The target is the 2'-5' RNA ligase from Candidatus Levybacteria.

Target sequence: MTVARAESKERGLYSPSYIVVSVFPPEINRRIEEIRNKYNLRIPAKIKPVGPHLTLKSPFNPTVPFEGLVQKLNEAADRATAFPIELSGINRFGRKRSLVYISVTDSTSPHIADLHRNIVGVLSGMTEDRGSNKFELGSFTPHVTIGEGKPSEDVWEKLLKEGINFQLTLNSFSLYYAPRVDGPWILRKVFMLGDTG

Starting nanobody, numbered sequentially along the chain: EVQLVESGGGVVQPGGSLRLSCAASGSVTSNNSRAWYRQAPGKQRELVALITSKGITLSADSVKGRFTISRVNAKDTVYLQMNSLRPEDTALYYCYMLQIERRVYFHYWGQGTLVTVSS

Backbone model:
């Protein structure tokens, strides 16, 4: 019986980073980009390929093989059905350096919070988180980032008056990865929620 | 460098049981997950079960309730208890280790141990 030495020579590789997000239709993306450009807001280059999105699981490095992640995420998707989401209103995190975002309405926010909790729950013990996980579970604020910047108080007042309201059905979430710490996010797999009927 | 050595494969009748073992030696550290994969003739290699460094387990739906993965860290050894075996469980079973050191992944595979379930 041959000892399995061939596979033991494999070099170490940087672990890819992952995030779990839901993405949106083109008309929502265009509106967000219009507002971002109008108010000179920016997004990190790493996140640009994802486009506008709602983060469901903050960036992490897996401690299990990819197939384990996929099975757990399938379990979360199988337990969920598509649900309505309403994006309305602009808010921000921080004042001097602001992350400007579109809010999820209180009436539809529990659907997102439930999906968020399920995804975090099925991945429990299988991730090494990257600091942003401090905004998960009880600290979770569902949001769709428009961009980052340092808006003056006058600019902020104008941002608050931008009319944004979108109603849509959320029927999937996506796993993105970055093969290097500083590399761009690349779509890896889409998970479909069950039909509402 | 880590070496993985499987044992416990063999021929068994449907409904029978087998226990696979995989001992790790060499530069084993505490931050590793262990798994069993299998590959049947003409099929893709598939995950059967995994266990994290903290003992959290996952099993494929096809073996849930019949196969149990466990580990004994003091021996750097992982086990797969296979009960109620079926002909479709016939495959070459590989043990696997993912060892993580400061976000650098090291992947190790065994050579495989054959499990045959037949009358």

All structures here, and all judgments of whether a swap strengthens, weakens or preserves binding, are computed rather than measured.

The first step, L58->I in the binder's CDR2, is a predicted regression from the starting design. Leucine rests against the target's helical Q71 and K72 and against M126 in a loop. Isoleucine keeps those partners and adds target G68, while binder Y105 picks up target P16. The contacts therefore do not explain the loss, though branching closer to the backbone may fit this surface less comfortably. The starting design remains the incumbent, the best design so far and the one on which the next swap is made.

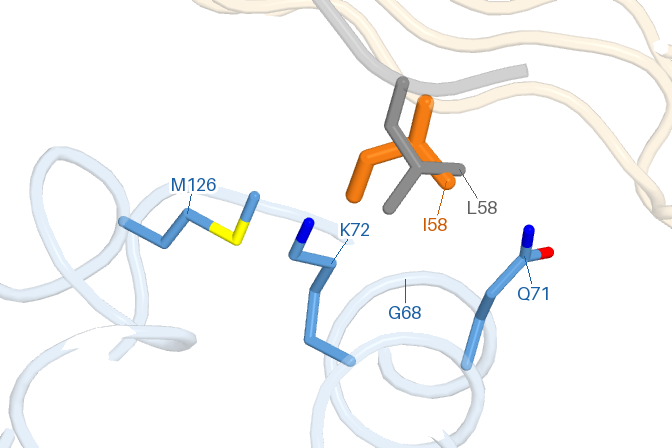
L58->I, with the old side chain in gray, the new one in orange, and target G68, Q71, K72 and M126 in blue. Throughout, dashed lines are the polar contacts of just the one model drawn; the text counts only contacts that most of the models share.

As a result of T52->S, also in CDR2, the binder gains predicted affinity. Threonine only grazes target V64, G125 and M126, and serine stays in similarly light contact with V64 and G125. In CDR1, binder S33 now meets target V64. Removing a methyl group while keeping the hydroxyl may let the neighboring loops settle a little closer. The swap is carried forward.

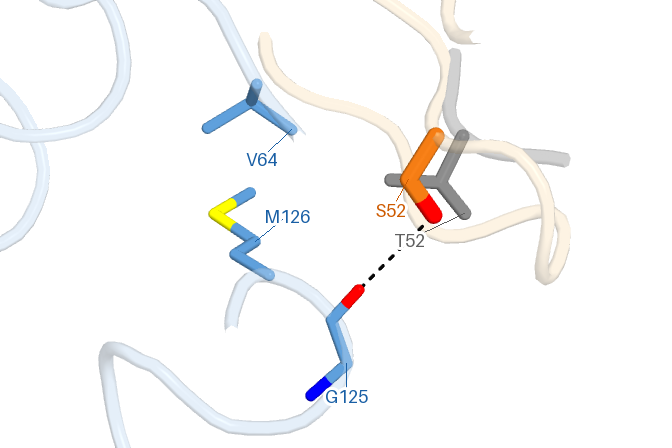
T52->S beside target V64, G125 and M126.

The variant L58->I/H107->L shows a large loss of predicted affinity. In the incumbent, L58 lies against target Q71 and K72, and H107 in CDR3 just brushes target L13. The variant cannot be placed reliably on the target, so there are no new contacts to interpret. Isoleucine was already unfavorable alone, but the share of the damage due to each swap is unknown. Both are discarded.

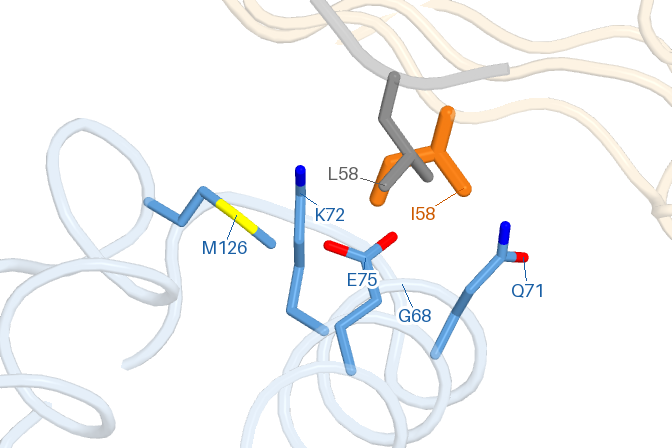
L58->I with target G68, Q71, K72, E75 and M126.

With V104->P/F106->Y in CDR3, the binder is predicted to hold the target more tightly. Both old side chains lean on target G12; afterward, proline meets target L13 and tyrosine spans R11 and L13. The binder repositions, bringing its Y37 onto target P65, L58 onto G68 and L98 onto Y14. In exchange, binder S33 leaves target V64, and binder Y105 gives up packing with S15 and a hydrogen bond to the backbone of P62. Proline may stiffen CDR3 in a shape that suits this target loop, although neither swap is tested alone. The pair joins the incumbent.

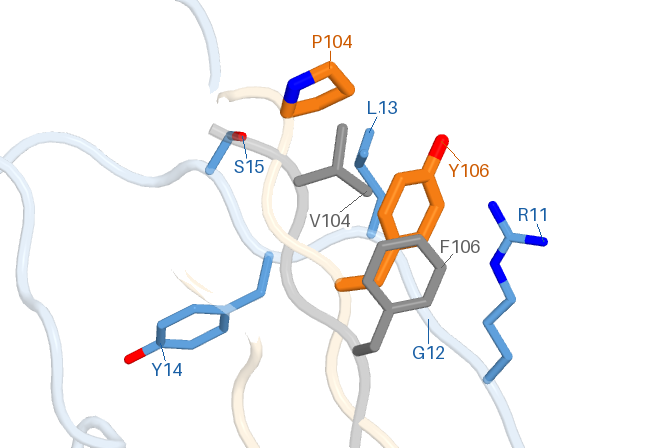
V104->P/F106->Y along target R11, G12, L13, Y14 and S15.

L98->F/P104->K leaves the nanobody a much weaker binder in the prediction. Binder L98 touches target Y14, T63 and V64, whereas phenylalanine trades Y14 for P65. Lysine keeps proline's contact with target L13 and adds G12. The binder moves, its framework Y37 stops packing against target P65 and E67, and its E1 loses a salt bridge to target R11. Extra bulk and a more flexible CDR3 could both contribute. The incumbent stands.

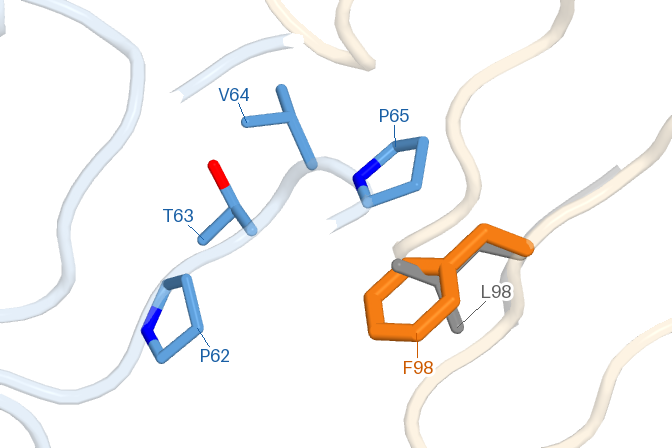
L98->F near target P62, T63, V64 and P65, with the old binder laid onto the new pose.

Against this target, L50->M/S59->G in CDR2 is computed to be unfavorable. Methionine retains leucine's contact with target V64 and reaches M126. The hydrogen bond from binder position 59 to target Q71 survives, since it uses the binder's backbone. Elsewhere, binder Y37 loses target P65 and binder W109 loses E10. Both new residues are more flexible than those they replace, which may offset the added reach. Neither is kept.

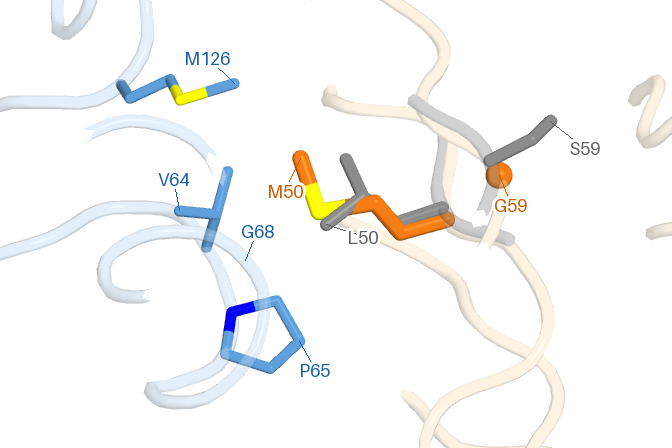
L50->M/S59->G with target V64, P65, G68 and M126.

The next step, H107->N, amounts to essentially no predicted change from the incumbent. Both residues touch target G12 and form a backbone-to-backbone hydrogen bond with it. Asparagine adds a side-chain hydrogen bond to that backbone but gives up histidine's packing against target Y14, and binder W109 loses target E10. The polar gain plausibly balances the lost packing. Histidine stays.

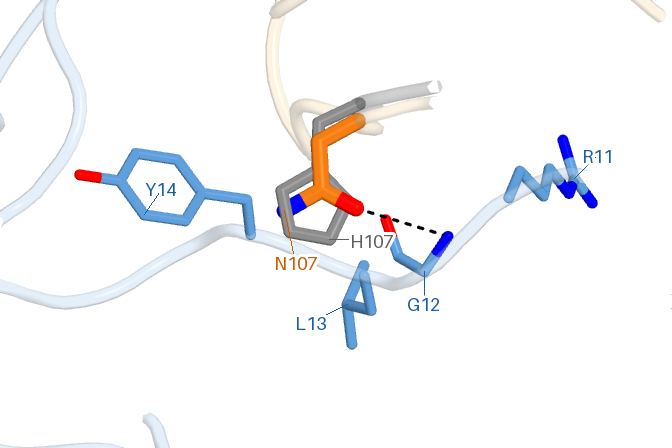
H107->N beside target R11, G12, L13 and Y14.

As a result of Y105->H in CDR3, predicted affinity falls. Tyrosine lies against target Y14, its backbone hydrogen-bonds to Y14 and S15, and its side chain bonds to target E128. Histidine merely rests on S15. Binder R103 also loses its salt bridge to E128, and binder H107 comes off Y14. The shorter ring probably cannot bridge these parts of the target, so the incumbent keeps tyrosine.

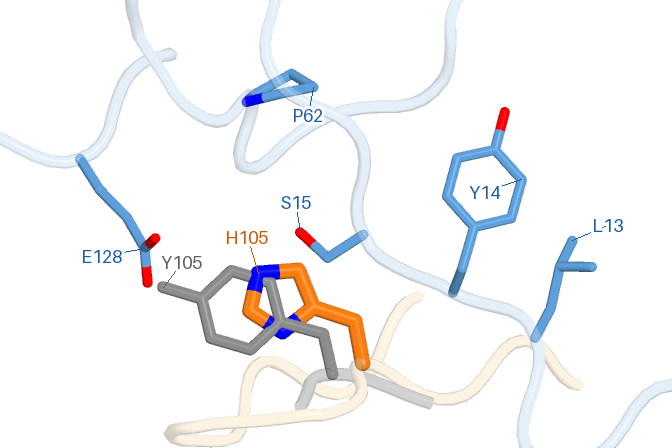
Y105->H among target L13, Y14, S15, P62 and E128.

The variant L58->D brings a large drop in predicted affinity. Leucine's packing against target G68, Q71 and K72 gives way to a hydrogen bond with Q71 and a salt bridge with K72. These sound attractive, but the carboxylate also sits near the like charge of target E75. The binder shifts, and its Q3 meets target E7. Repulsion and lost nonpolar contact likely outweigh the new bonds, and the swap is dropped.

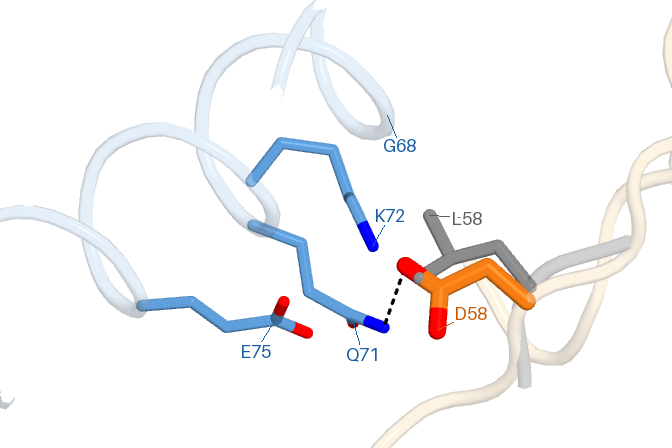
L58->D facing target G68, Q71, K72 and E75.

With Y96->L/L98->I in CDR3, the binder is expected to hold the target more loosely. Leucine at 96 still touches target P65, as tyrosine did. Isoleucine at 98 keeps target V64 and gains P65 but releases Y14 and T63, while binder W109 loses target E10. A smaller surface at 96 or the altered shape at 98 could be responsible. The incumbent is unchanged.

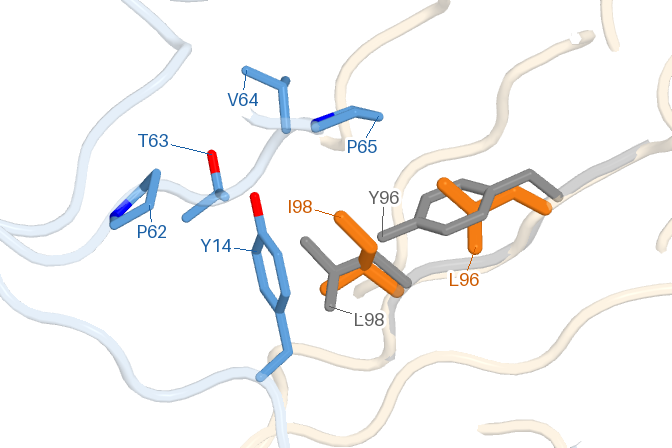
Y96->L/L98->I with target Y14, P62, T63, V64 and P65.

L58->Y leaves the design a far weaker predicted binder. Tyrosine still lies against target Q71 and K72 and even hydrogen-bonds to Q71, but it lacks leucine's contact with G68. The binder changes position, separating its L50 from target V64 and breaking the bond from its S59 backbone to Q71. The long phenol side chain seems to be accommodated at its neighbors' expense. Leucine is retained.

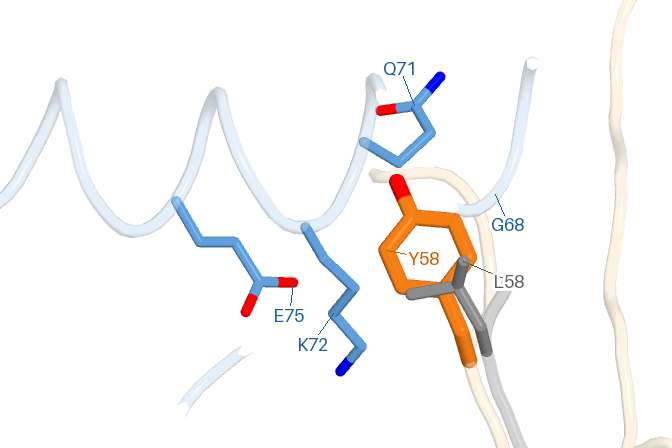
L58->Y facing target G68, Q71, K72 and E75.

For this target, L58->F is modelled as unfavorable. Phenylalanine preserves leucine's contacts with target G68, Q71 and K72 and adds M126, while binder W109 loses target E10. The local contacts offer no clear cause. Taken with isoleucine, aspartate and tyrosine, the result suggests that leucine's particular shape matters along with its nonpolar character. The incumbent again stands.

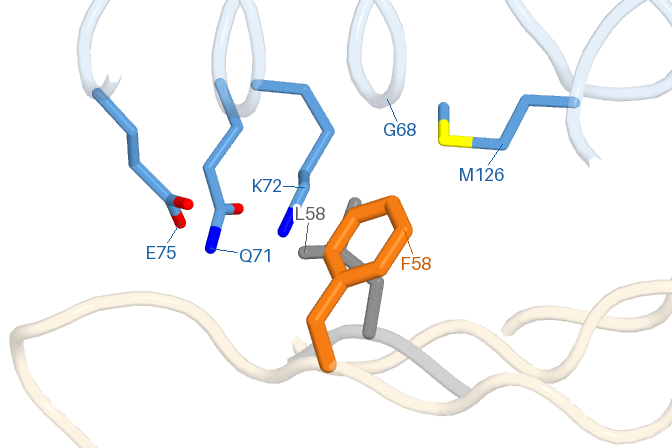
L58->F with target G68, Q71, K72, E75 and M126.

The step S53->N/Y96->W is a predicted improvement on the incumbent. In CDR2, serine has no consistent partner, whereas asparagine touches target T63 and hydrogen-bonds to it. In CDR3, tyrosine meets only target P65, while the broader tryptophan also covers Y14 and V64. Binder L98 lets go of V64, but binder L50 gains target M126 and binder K54 gains G125. Either the new polar contact or the wider aromatic surface could account for the gain, and both swaps are carried forward.

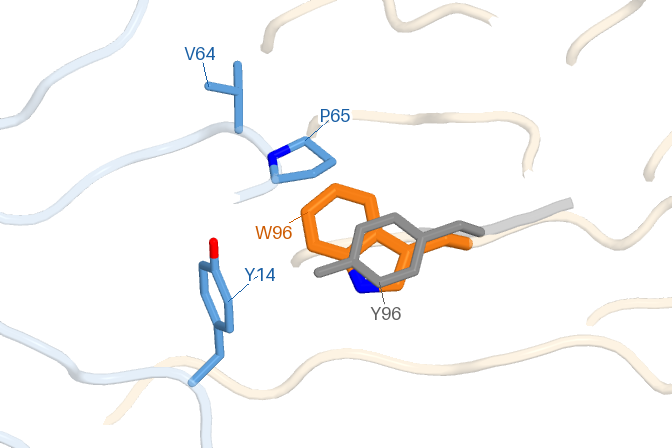
Y96->W beside target Y14, V64 and P65.

As a result of N53->P, the binder loses predicted affinity. Proline still touches target T63 but has no side-chain amide to hydrogen-bond with it. The recently gained contacts of binder L50, K54 and W96 with target M126, G125 and V64, respectively, also disappear, and a new backbone bond between binder W109 and target E10 apparently does not compensate. Asparagine may help position CDR2, or proline may distort it. N53 stays.

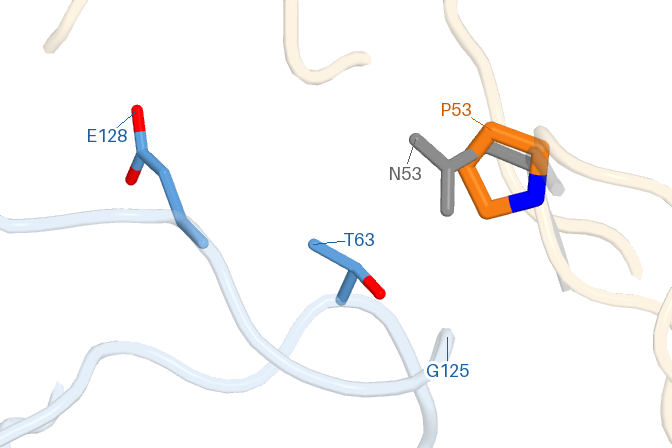
N53->P near target T63, G125 and E128.

The CDR2 variant I56->M/L58->Y gives a loss in computed affinity. Position 56 moves its contact from target G125 to M126, which binder L50 no longer touches. Tyrosine bonds to and rests on target Q71 but gives up leucine's contacts with G68 and K72. As with L58->Y alone, the bond from the binder's S59 backbone to Q71 breaks, making tyrosine a likely contributor. Neither swap is adopted.

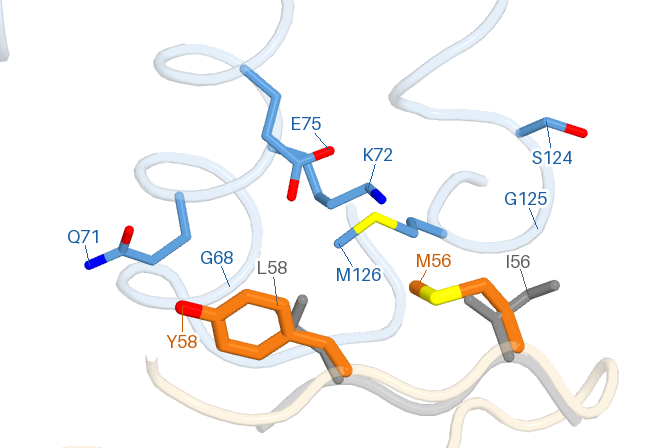
I56->M/L58->Y with target G68, Q71, K72, G125 and M126.

With L98->Y, the binder is predicted to bind more loosely. Tyrosine keeps target T63 and hydrogen-bonds to S15, but loses leucine's contact with Y14. The effects spread along CDR3: Y105 gains packing with target S15 yet loses its backbone bond to Y14, R103 loses its bond to target N61, and Y106 leaves target L13. The larger ring appears to disturb the loop's fit, and the swap is set aside.

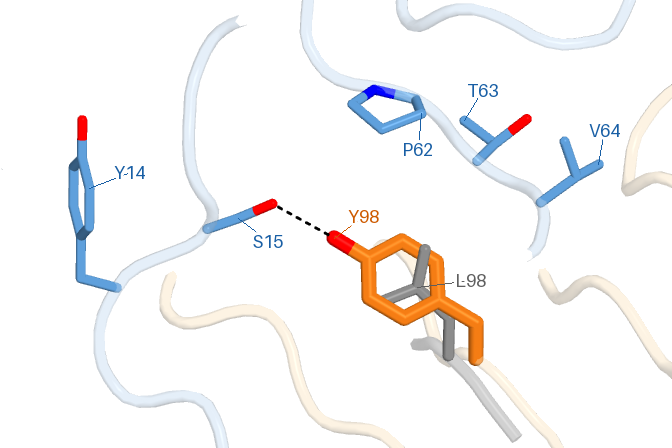
L98->Y among target Y14, S15, P62, T63 and V64.

S59->Y/L98->F leaves the nanobody a weaker binder, by prediction. Position 59 keeps its backbone bond to target Q71, as it did with glycine. Phenylalanine at 98 holds target T63 but not Y14; binder H107 also loses Y14, and binder L50 loses target M126. Every replacement tried at 98 gives up Y14, which suggests a shared cause, although the swap at 59 may also matter. The incumbent is kept.

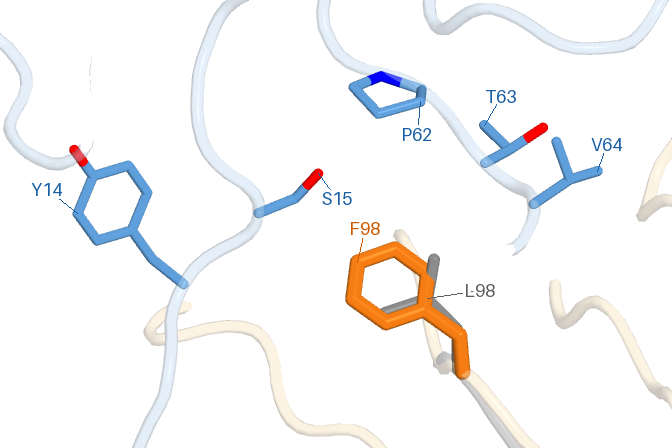
L98->F among target Y14, S15, P62, T63 and V64.

Against the target, R103->L/Y105->D is predicted to be strongly unfavorable. Leucine touches target N61 and E128 but cannot reproduce arginine's hydrogen bond to N61. Aspartate loses tyrosine's bonds to target Y14, S15 and E128 and only skims A4 and Y177. The binder shifts, pulling its L98, P104 and Y106 away from target Y14, L13 and R11, respectively. Removing a positive charge and adding a negative one near the acidic E128 plausibly displaces CDR3. Both swaps are rejected.

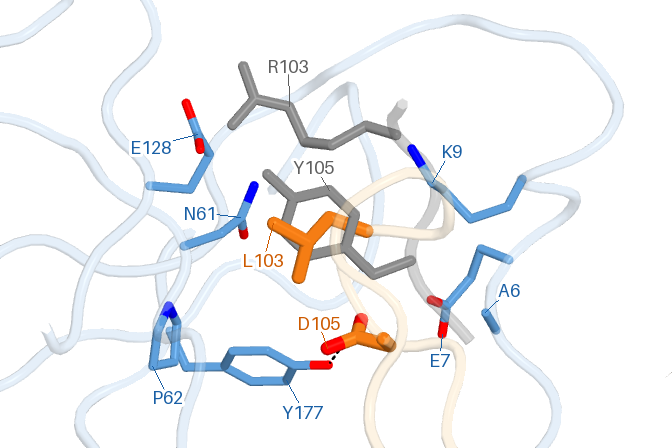
R103->L/Y105->D with target A6, E7, K9, N61, P62, E128 and Y177, the old binder laid onto the new pose.

The best design overall carries T52->S/S53->N/Y96->W/V104->P/F106->Y. It is predicted to bind far better than the starting nanobody, and its interface is modelled with confidence.

Final sequence: EVQLVESGGGVVQPGGSLRLSCAASGSVTSNNSRAWYRQAPGKQRELVALISNKGITLSADSVKGRFTISRVNAKDTVYLQMNSLRPEDTALYYCWMLQIERRPYYHYWGQGTLVTVSS

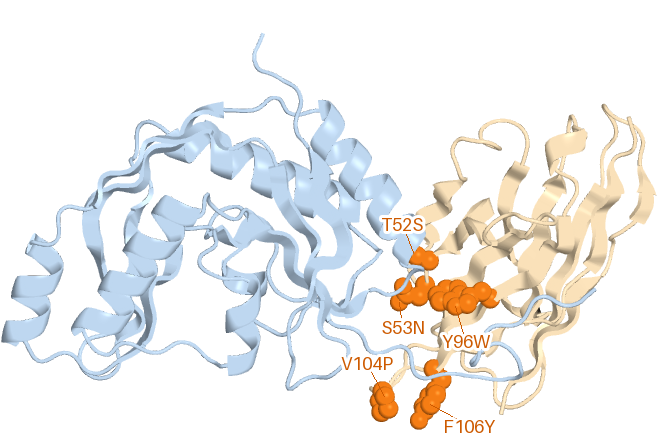
The whole final complex, with the target in pale blue, the binder in pale orange and the side chains that differ from the start as orange spheres.

The predictions favor a binder whose CDR3 follows the target loop from E10 to S15. Binder P104 and Y106, introduced together, cover target L13 and R11, while the backbones of Y105 and H107 pair with target Y14 and G12. Position 105 does best with tyrosine, which reaches target E128, whereas 107 accepts histidine or asparagine. Nearby, binder R103 supplies a hydrogen bond to target N61.

Around target Y14 and T63 to P65, the favored combination is a broad aromatic at binder position 96, leucine at 98 and a hydrogen-bonding asparagine at 53, supported by binder Y37, L47 and L50. A small serine at 52 suits the approach to target G125. Against the target helix at G68, Q71 and K72, leucine at 58 is preferred to every alternative tried, with the backbone of binder S59 bonding to Q71.

The predictions disfavor aromatic or beta-branched replacements at binder positions 58 and 98, proline at 53, and acidic side chains facing target E75 or E128, though some of that evidence comes from paired swaps. They also caution against gaining a hydrogen bond or salt bridge at the cost of the packing and backbone bonds around it.